# A nanobody against a DUF3168 domain-containing protein

The nanobody covers a patch of helix, strand and loop on its target, a DUF3168 domain-containing protein, where acidic side chains surround small hydrophobic ones.

Target: MLPIAPMPDVELVAIDLLAEVLDDSVTVGSEWPEDLAQHLPVVAVSLGPSGGSAIKAVTANRGLDIDVLAPTKGEARDLAALVSAHLIAAQGTKRPGAQIYGVDETSFIWLPDPVTNIPRYVLVMSMVVRPA

Starting nanobody: QVQLVESGGGLVQAEGSLRLSCLVSGDISRYYYMGWYRQAPGKQREFVARIFYSGGTKYADSVRGRFTISKDNSKKTLYLQMGSLQPEDTAVYYCRLQSSRLYWGQGTQVTVSS

Predicted starting complex, target first:
Amino acid sequence: MLPIAPMPDVELVAIDLLAEVLDDSVTVGSEWPEDLAQHLPVVAVSLGPSGGSAIKAVTANRGLDIDVLAPTKGEARDLAALVSAHLIAAQGTKRPGAQIYGVDETSFIWLPDPVTNIPRYVLVMSMVVRPA
Amino acid sequence: QVQLVESGGGLVQAEGSLRLSCLVSGDISRYYYMGWYRQAPGKQREFVARIFYSGGTKYADSVRGRFTISKDNSKKTLYLQMGSLQPEDTAVYYCRLQSSRLYWGQGTQVTVSS
């Protein structure tokens, strides 16, 4: 019997992958921690509004908005580049509950947090997945 | 509201073993990973072990092969089995849970005497 399988939670997929591969000093989650400055560097992953179409019964194309915050601009940029590289390297791999077909970086921007002035790069990534 | 309560710490001789427990209480709809961190006097808190919601694990190099992280979802409990303990393992051990928010326990003291 073939059960109906919803498309994978790409937020969970990305967070689990990044928390596995990044340096253990990096806080990876879906939101900024309350004491942001005390938890730097931070990588926060959320489903983006431009997450593509949830269209075919076979695969989904989802957008991810990723905040990368660190004590300095250089650290934030280097970490953002590393985050993008790890996600792209996951193309063609299988994660719990998900087969990843494609990953693309669609945006890589310097955008310091206007409230705190904490250095931040913002990534927009797209990820094509199916249930696995 | 989520709460984490560690237990199982204490005084043990070098080469001994301890099992730490972390009871998770409160309403958790989803979490990404849980883990153990430790802080020795005068040092920064450091990563020890992590277990993902899916069951995968990661360890700091200093404890790999000696410590085992596990979880029992039915008991809402995270464990750290610590073997071959050395004086350098002396620290306060903290349970951490990453969901949409980040939660920490209050810690449990582990002291390894030579």

Every structure and outcome here comes from computation, with nothing measured in an experiment. Numbering is sequential along each chain, not an antibody scheme. Residues are the nanobody's unless marked as the target's. Each mutant is built on and compared with the working design, the best so far.

## Mutant 1

Q: What do p.Ser100Met and p.Arg101Gly do in CDR3?

A: They are predicted to diminish binding. Ser100 rests against target Glu31, and Arg101 forms a salt bridge with target Glu34. Glycine cannot keep that bridge, but the mutant has no reliable pose to show which change matters.

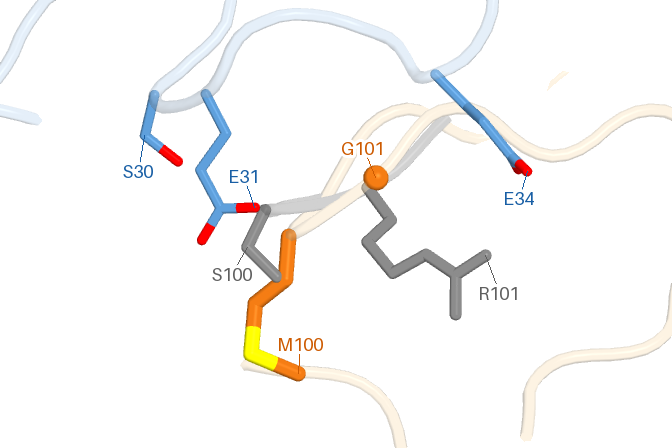
p.Ser100Met and p.Arg101Gly overlaid on the earlier pose near target Glu31 and Glu34, with old side chains gray, new ones orange and target residues blue. Each close-up shows one of several predicted models, with close polar atoms joined by dashes; the description keeps to bonds found in a majority of the models.

## Mutant 2

Q: How do p.Arg96Lys and p.Gln98Trp fare in CDR3?

A: The pair underperforms in silico. Arg96 hydrogen-bonds to target Thr27, while Gln98 lies on the target strand at Val28 and Gly29. Lysine is shorter and tryptophan bulkier, but their placement is uncertain, leaving the loss unexplained.

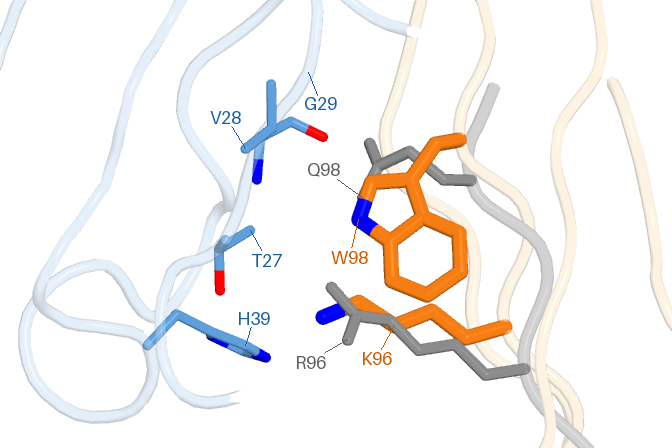
p.Arg96Lys and p.Gln98Trp near target Thr27, Val28 and Gly29.

## Mutant 3

Q: What follows from p.Ser100Met with p.Leu102Pro?

A: Computed binding goes down sharply, with no dependable pose. Leu102 normally packs against target His39. Proline restricts the backbone and may distort CDR3, though methionine could contribute.

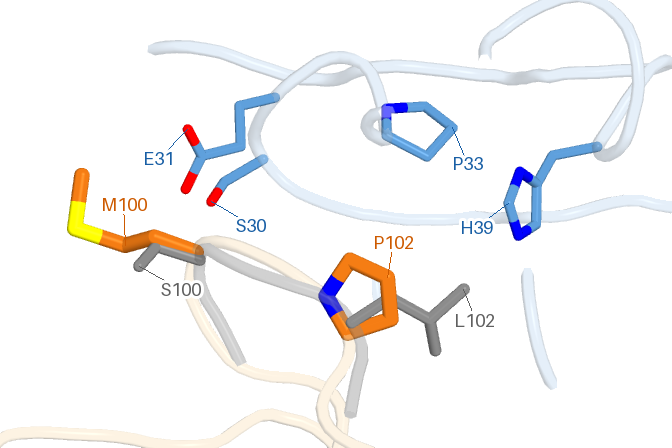
p.Ser100Met and p.Leu102Pro near target Glu31 and His39.

## Mutant 4

Q: And p.Ser100Leu with p.Arg101Gly?

A: This mutant ranks worse and cannot be placed confidently. As in mutant 1, a hydrophobic side chain replaces serine beside target Glu31 while the bridge to target Glu34 goes, so the effects remain entangled.

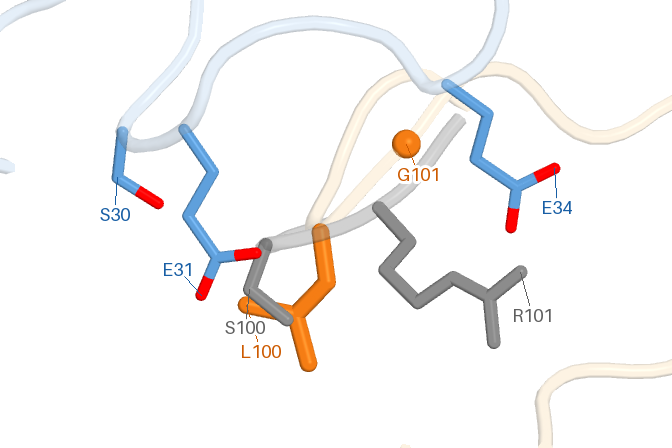
p.Ser100Leu and p.Arg101Gly near target Glu31 and Glu34.

## Mutant 5

Q: What about p.Lys58Gln in CDR2 with p.Ser100Arg?

A: The mutant is predicted to bind far more weakly, and its pose is unresolved. Lys58 pairs with target Asp24 and hydrogen-bonds to the backbone of target Glu20 and Leu22. Neutral glutamine may suit this oxygen-rich spot poorly.

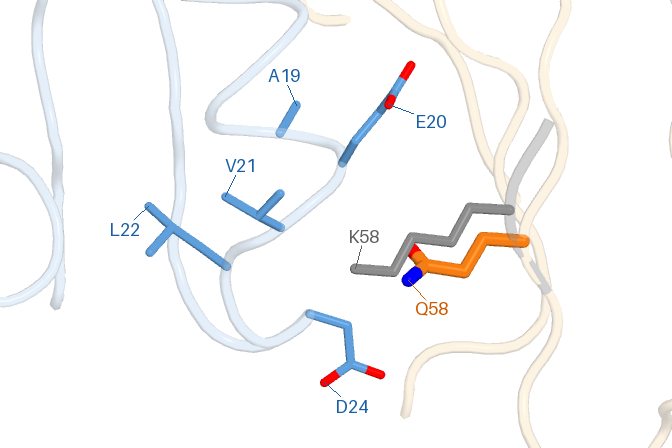
p.Lys58Gln near target Glu20, Leu22 and Asp24.

## Mutant 6

Q: How does p.Lys58Arg perform with p.Ser100Leu?

A: It ranks far worse, again without a trustworthy pose. Arginine keeps the charge, so if position 58 is responsible, the reach and compact tip of lysine probably matter too.

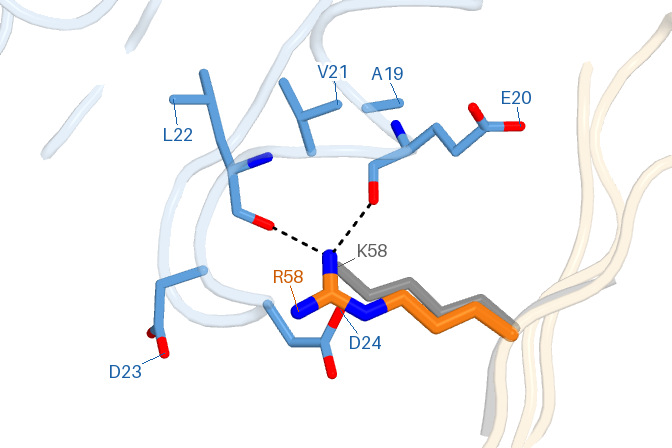
p.Lys58Arg near target Glu20, Leu22 and Asp24.

## Mutant 7

Q: What results from p.Tyr33Phe in CDR1 plus p.Leu102Gln?

A: Computed binding goes down. Tyr33 packs on target Ala19 and hydrogen-bonds to the backbone of target Val28. Phenylalanine lacks the hydroxyl, and glutamine makes position 102 polar. With the pose uncertain, either could be costly.

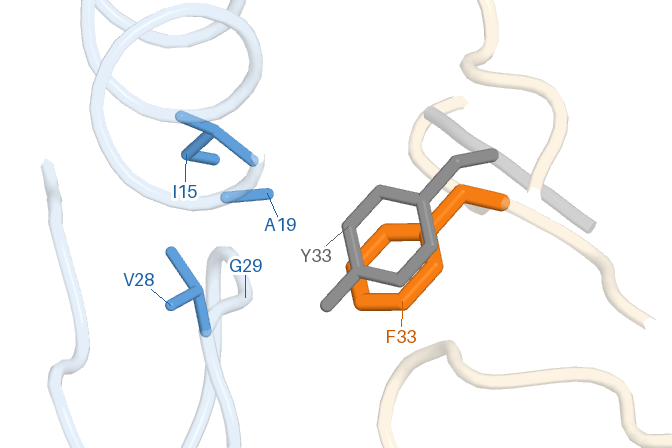
p.Tyr33Phe near target Ala19 and Val28.

## Mutant 8

Q: How do p.Arg30Leu in CDR1 and p.Leu102Lys compare?

A: They underperform badly in silico, yielding no clear pose. Arg30 only grazes target Asp9 and Leu12. Losing its charge near an acidic surface may hurt, as may putting a charge against target His39.

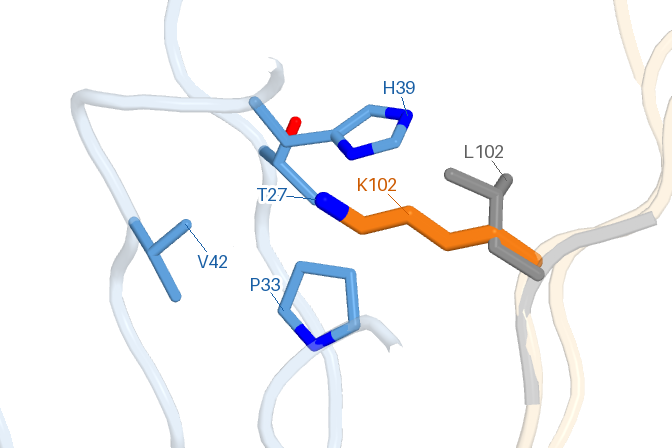
p.Leu102Lys overlaid on the earlier pose near target Pro33 and His39.

## Mutant 9

Q: What happens when p.Arg96Lys joins p.Arg101Gly?

A: Together they are predicted to boost binding, and this becomes the working design. Neither new residue touches the target steadily, so the links to target Thr27 and Glu34 disappear, as do some contacts of Phe52, Lys58 and Ser100. Instead, Arg50 packs on target Asp24, while Tyr53 packs on target Leu12 and bonds through its backbone to target Asp16. Perhaps a less constrained CDR3 lets CDR2 settle differently.

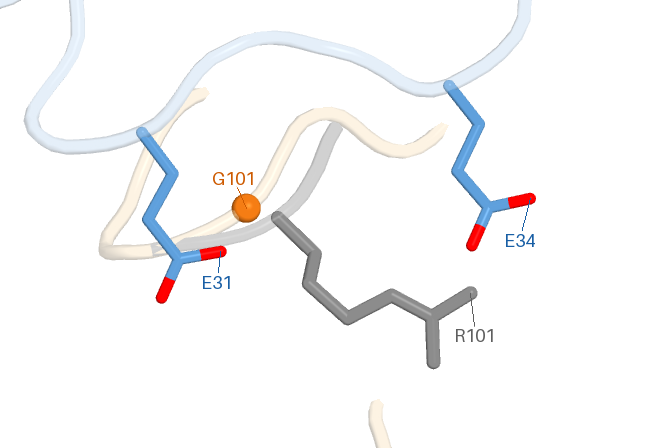
p.Arg101Gly near target Glu31 and Glu34.

## Mutant 10

Q: What do p.Ser100Met and p.Tyr103Glu do in CDR3?

A: The mutant ranks far worse and lacks a credible pose. Ser100 now only brushes target Ser30 and Glu31, and Tyr103 has no lasting target contact, so the contacts do not explain the drop.

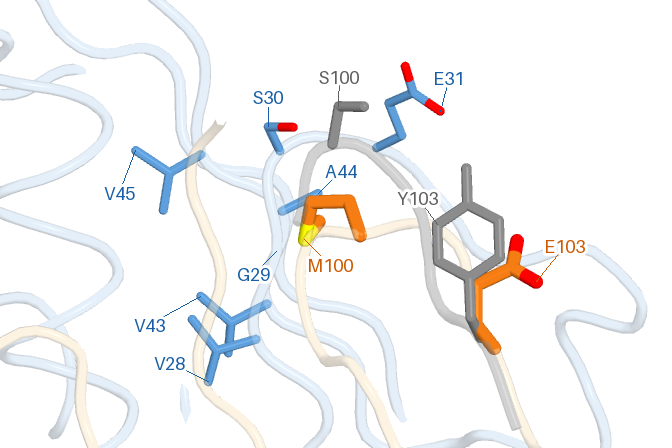
p.Ser100Met and p.Tyr103Glu overlaid on the earlier pose near target Val28, Ser30 and Glu31.

## Mutant 11

Q: And p.Phe52Ile in CDR2 with p.Gly101Trp?

A: Computed binding falls steeply, and the pose becomes uncertain. Phe52 lies against the target helix at Ala19 and Glu20. Branched isoleucine may cover it less well than a flat ring, or tryptophan may crowd CDR3.

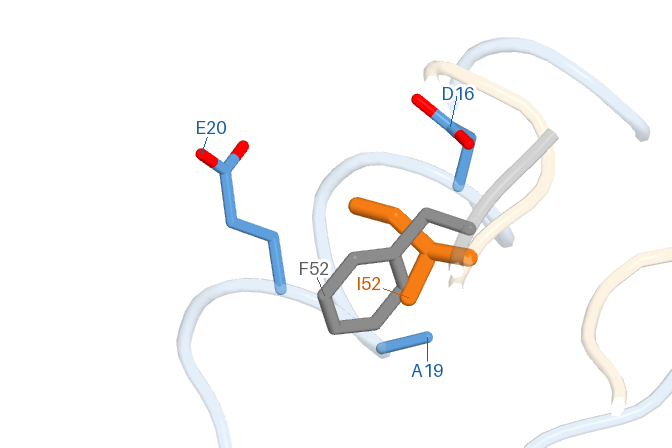
p.Phe52Ile near target Asp16, Ala19 and Glu20.

## Mutant 12

Q: How do p.Gln98Thr and p.Leu102Asp fare?

A: They are predicted to diminish binding greatly, with no firm placement. Gln98 packs on target Val28 and bonds to its backbone, which threonine may be too short to reach. Aspartate offers target His39 little packing surface and adds negative charge near an acidic target.

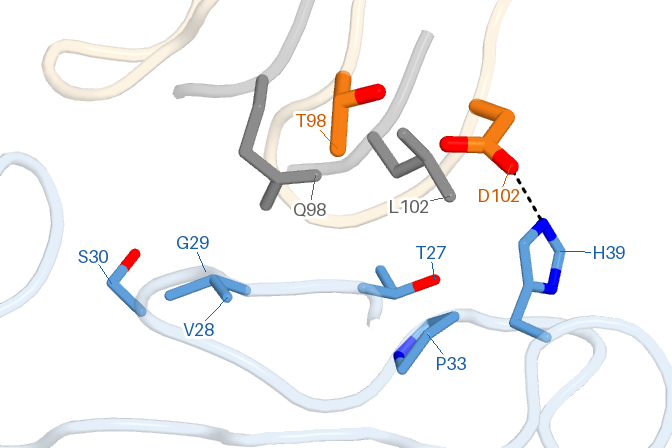
p.Gln98Thr and p.Leu102Asp near target Val28 and His39.

## Mutant 13

Q: What comes of p.Gln98Trp with p.Leu102Tyr?

A: This mutant is predicted to bind far more tightly and becomes the working design. The pose shifts. Where glutamine met target Val28, Trp98 packs on target Asp24 and Thr27 and bonds to that aspartate's backbone. Tyr102 keeps the packing on target His39, bonds to it through its own backbone, and also bonds to the backbone of target Gln38. Both rings offer broad surfaces with a polar group, which plausibly suits this site, though neither is tested alone.

Tyr31 takes over from Tyr32 on target Leu12 and Ile15 and bonds to target Asp9, while Arg30 loses a salt bridge to target Glu11. Lys96 and Trp98 also coincide in mutant 2, so their value seems to depend on positions 101 and 102.

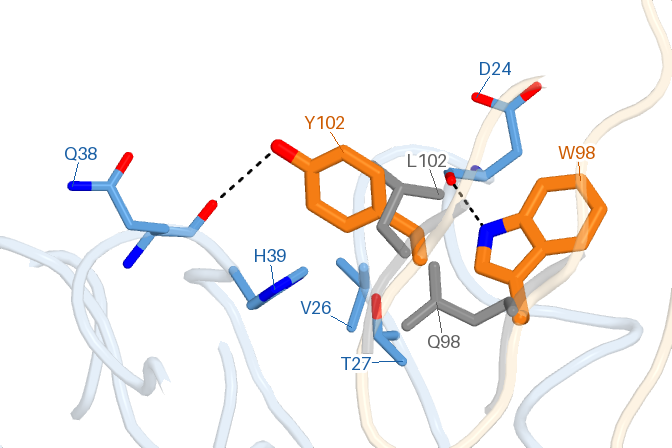
p.Gln98Trp and p.Leu102Tyr near target Asp24, Thr27, Gln38 and His39, with the old binder overlaid on the new pose.

## Mutant 14

Q: What about p.Ser54Asn with p.Lys58Arg in CDR2?

A: The pair ranks far worse, with no reliable pose. Ser54 bonds to target Asp16 through both side chain and backbone and touches target Pro96. Lys58 bonds to the backbone of target Glu20. Larger replacements may disturb this close fit.

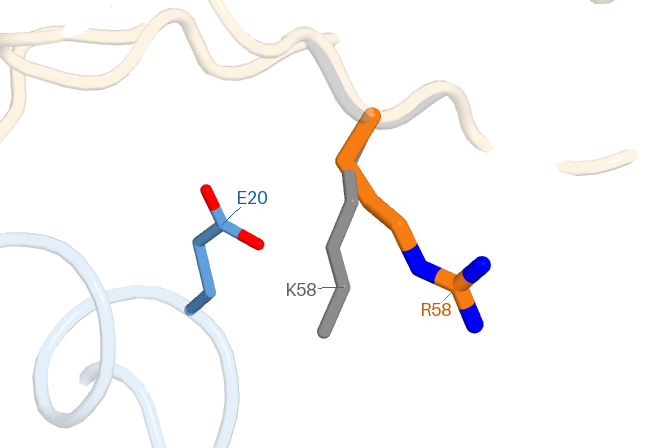
p.Lys58Arg overlaid on the earlier pose near target Glu20.

## Mutant 15

Q: How do p.Ser100Met and p.Tyr103Glu behave on this working design?

A: Computed binding is essentially unchanged, and the mutations are not kept. Met100 packs on target Glu31 as serine does, and Glu103, like tyrosine, makes no steady contact. Given mutant 10, the Trp98 and Tyr102 background appears more forgiving.

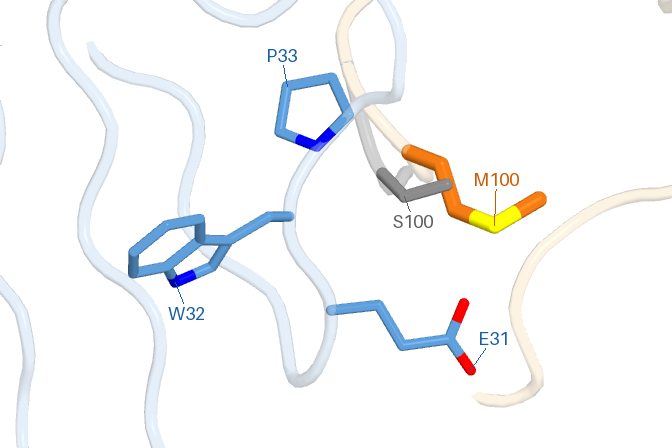
p.Ser100Met near target Glu31, Trp32 and Pro33.

## Mutant 16

Q: What follows from p.Tyr31His in CDR1 and p.Trp98Thr?

A: The mutant underperforms heavily in silico. His31 merely skims target Leu12, giving up tyrosine's broad packing and its bond to target Asp9. Thr98 leaves target Asp24 and Thr27 and scarcely reaches target Val28 and Gly29. The pose shifts: Tyr32 returns to target Leu12 and Ile15, Tyr37 loses target Asp24, and Ser54 loses its backbone bond to target Asp16. The larger rings probably help hold the previous orientation.

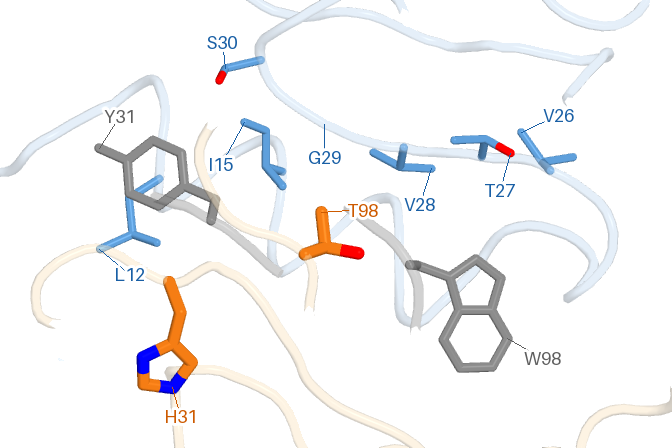
p.Tyr31His and p.Trp98Thr near target Leu12, Ile15, Thr27 and Val28.

## Mutant 17

Q: What do p.Ser29Tyr and p.Tyr33Phe do in CDR1?

A: They are predicted to diminish binding sharply, leaving the pose in doubt. Tyrosine may be too bulky to preserve the bond from Ser29 to target Ser30. As in mutant 7, phenylalanine cannot replace the Tyr33 hydroxyl's bond to the backbone of target Val28.

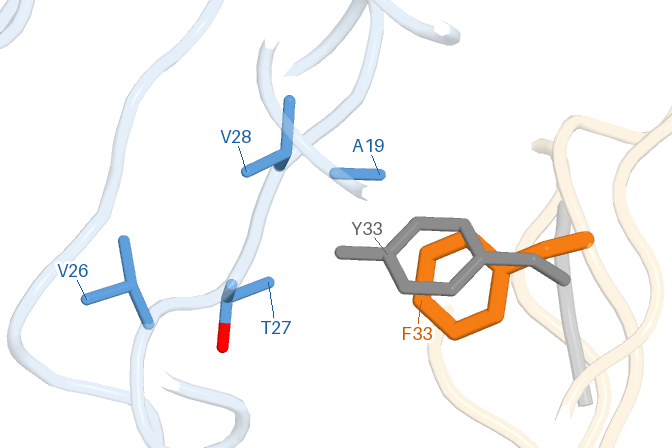
p.Tyr33Phe near target Ala19 and Val28.

## The final design

The best design is mutant 13, carrying p.Arg96Lys, p.Gln98Trp, p.Arg101Gly and p.Leu102Tyr. It ranks far better than the start, and its predicted interface is moderately confident.

Final nanobody: QVQLVESGGGLVQAEGSLRLSCLVSGDISRYYYMGWYRQAPGKQREFVARIFYSGGTKYADSVRGRFTISKDNSKKTLYLQMGSLQPEDTAVYYCKLWSSGYYWGQGTQVTVSS

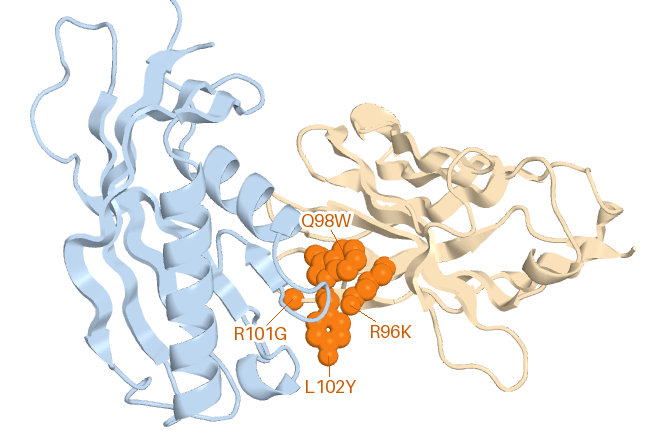
The final complex, with the target pale blue, the nanobody pale orange and side chains differing from the start as orange spheres.

## What this target wants

The predictions favor aromatic side chains that both pack and hydrogen-bond: Trp98 at target Asp24 and Thr27, Tyr102 at target Gln38 and His39, Tyr31 at target Asp9, Leu12 and Ile15, and Tyr33 at target Ala19 and Val28. Phe52 and Tyr53 add cover along the helix, while small Ser29 and Ser54 bond to target Ser30 and Asp16.

Target Asp24 is a modelled hub, also met by framework Tyr37, Arg50 and the Lys96 backbone-directed hydrogen bond. Positive side chains serve elsewhere too, with Arg30 at target Asp9 and Lys58 at the backbone of target Glu20. The salt bridge from position 101 appears dispensable, and positions 100 and 103 tolerate the tested changes only in the final background.

The predictions argue against removing the Tyr33 hydroxyl, replacing Lys58 even with arginine, shrinking positions 31, 52 or 98, enlarging positions 29 or 54, and placing proline, glutamine or a charge at 102. Because every mutation comes paired, these preferences are inferences, and their value can change with the surrounding sequence.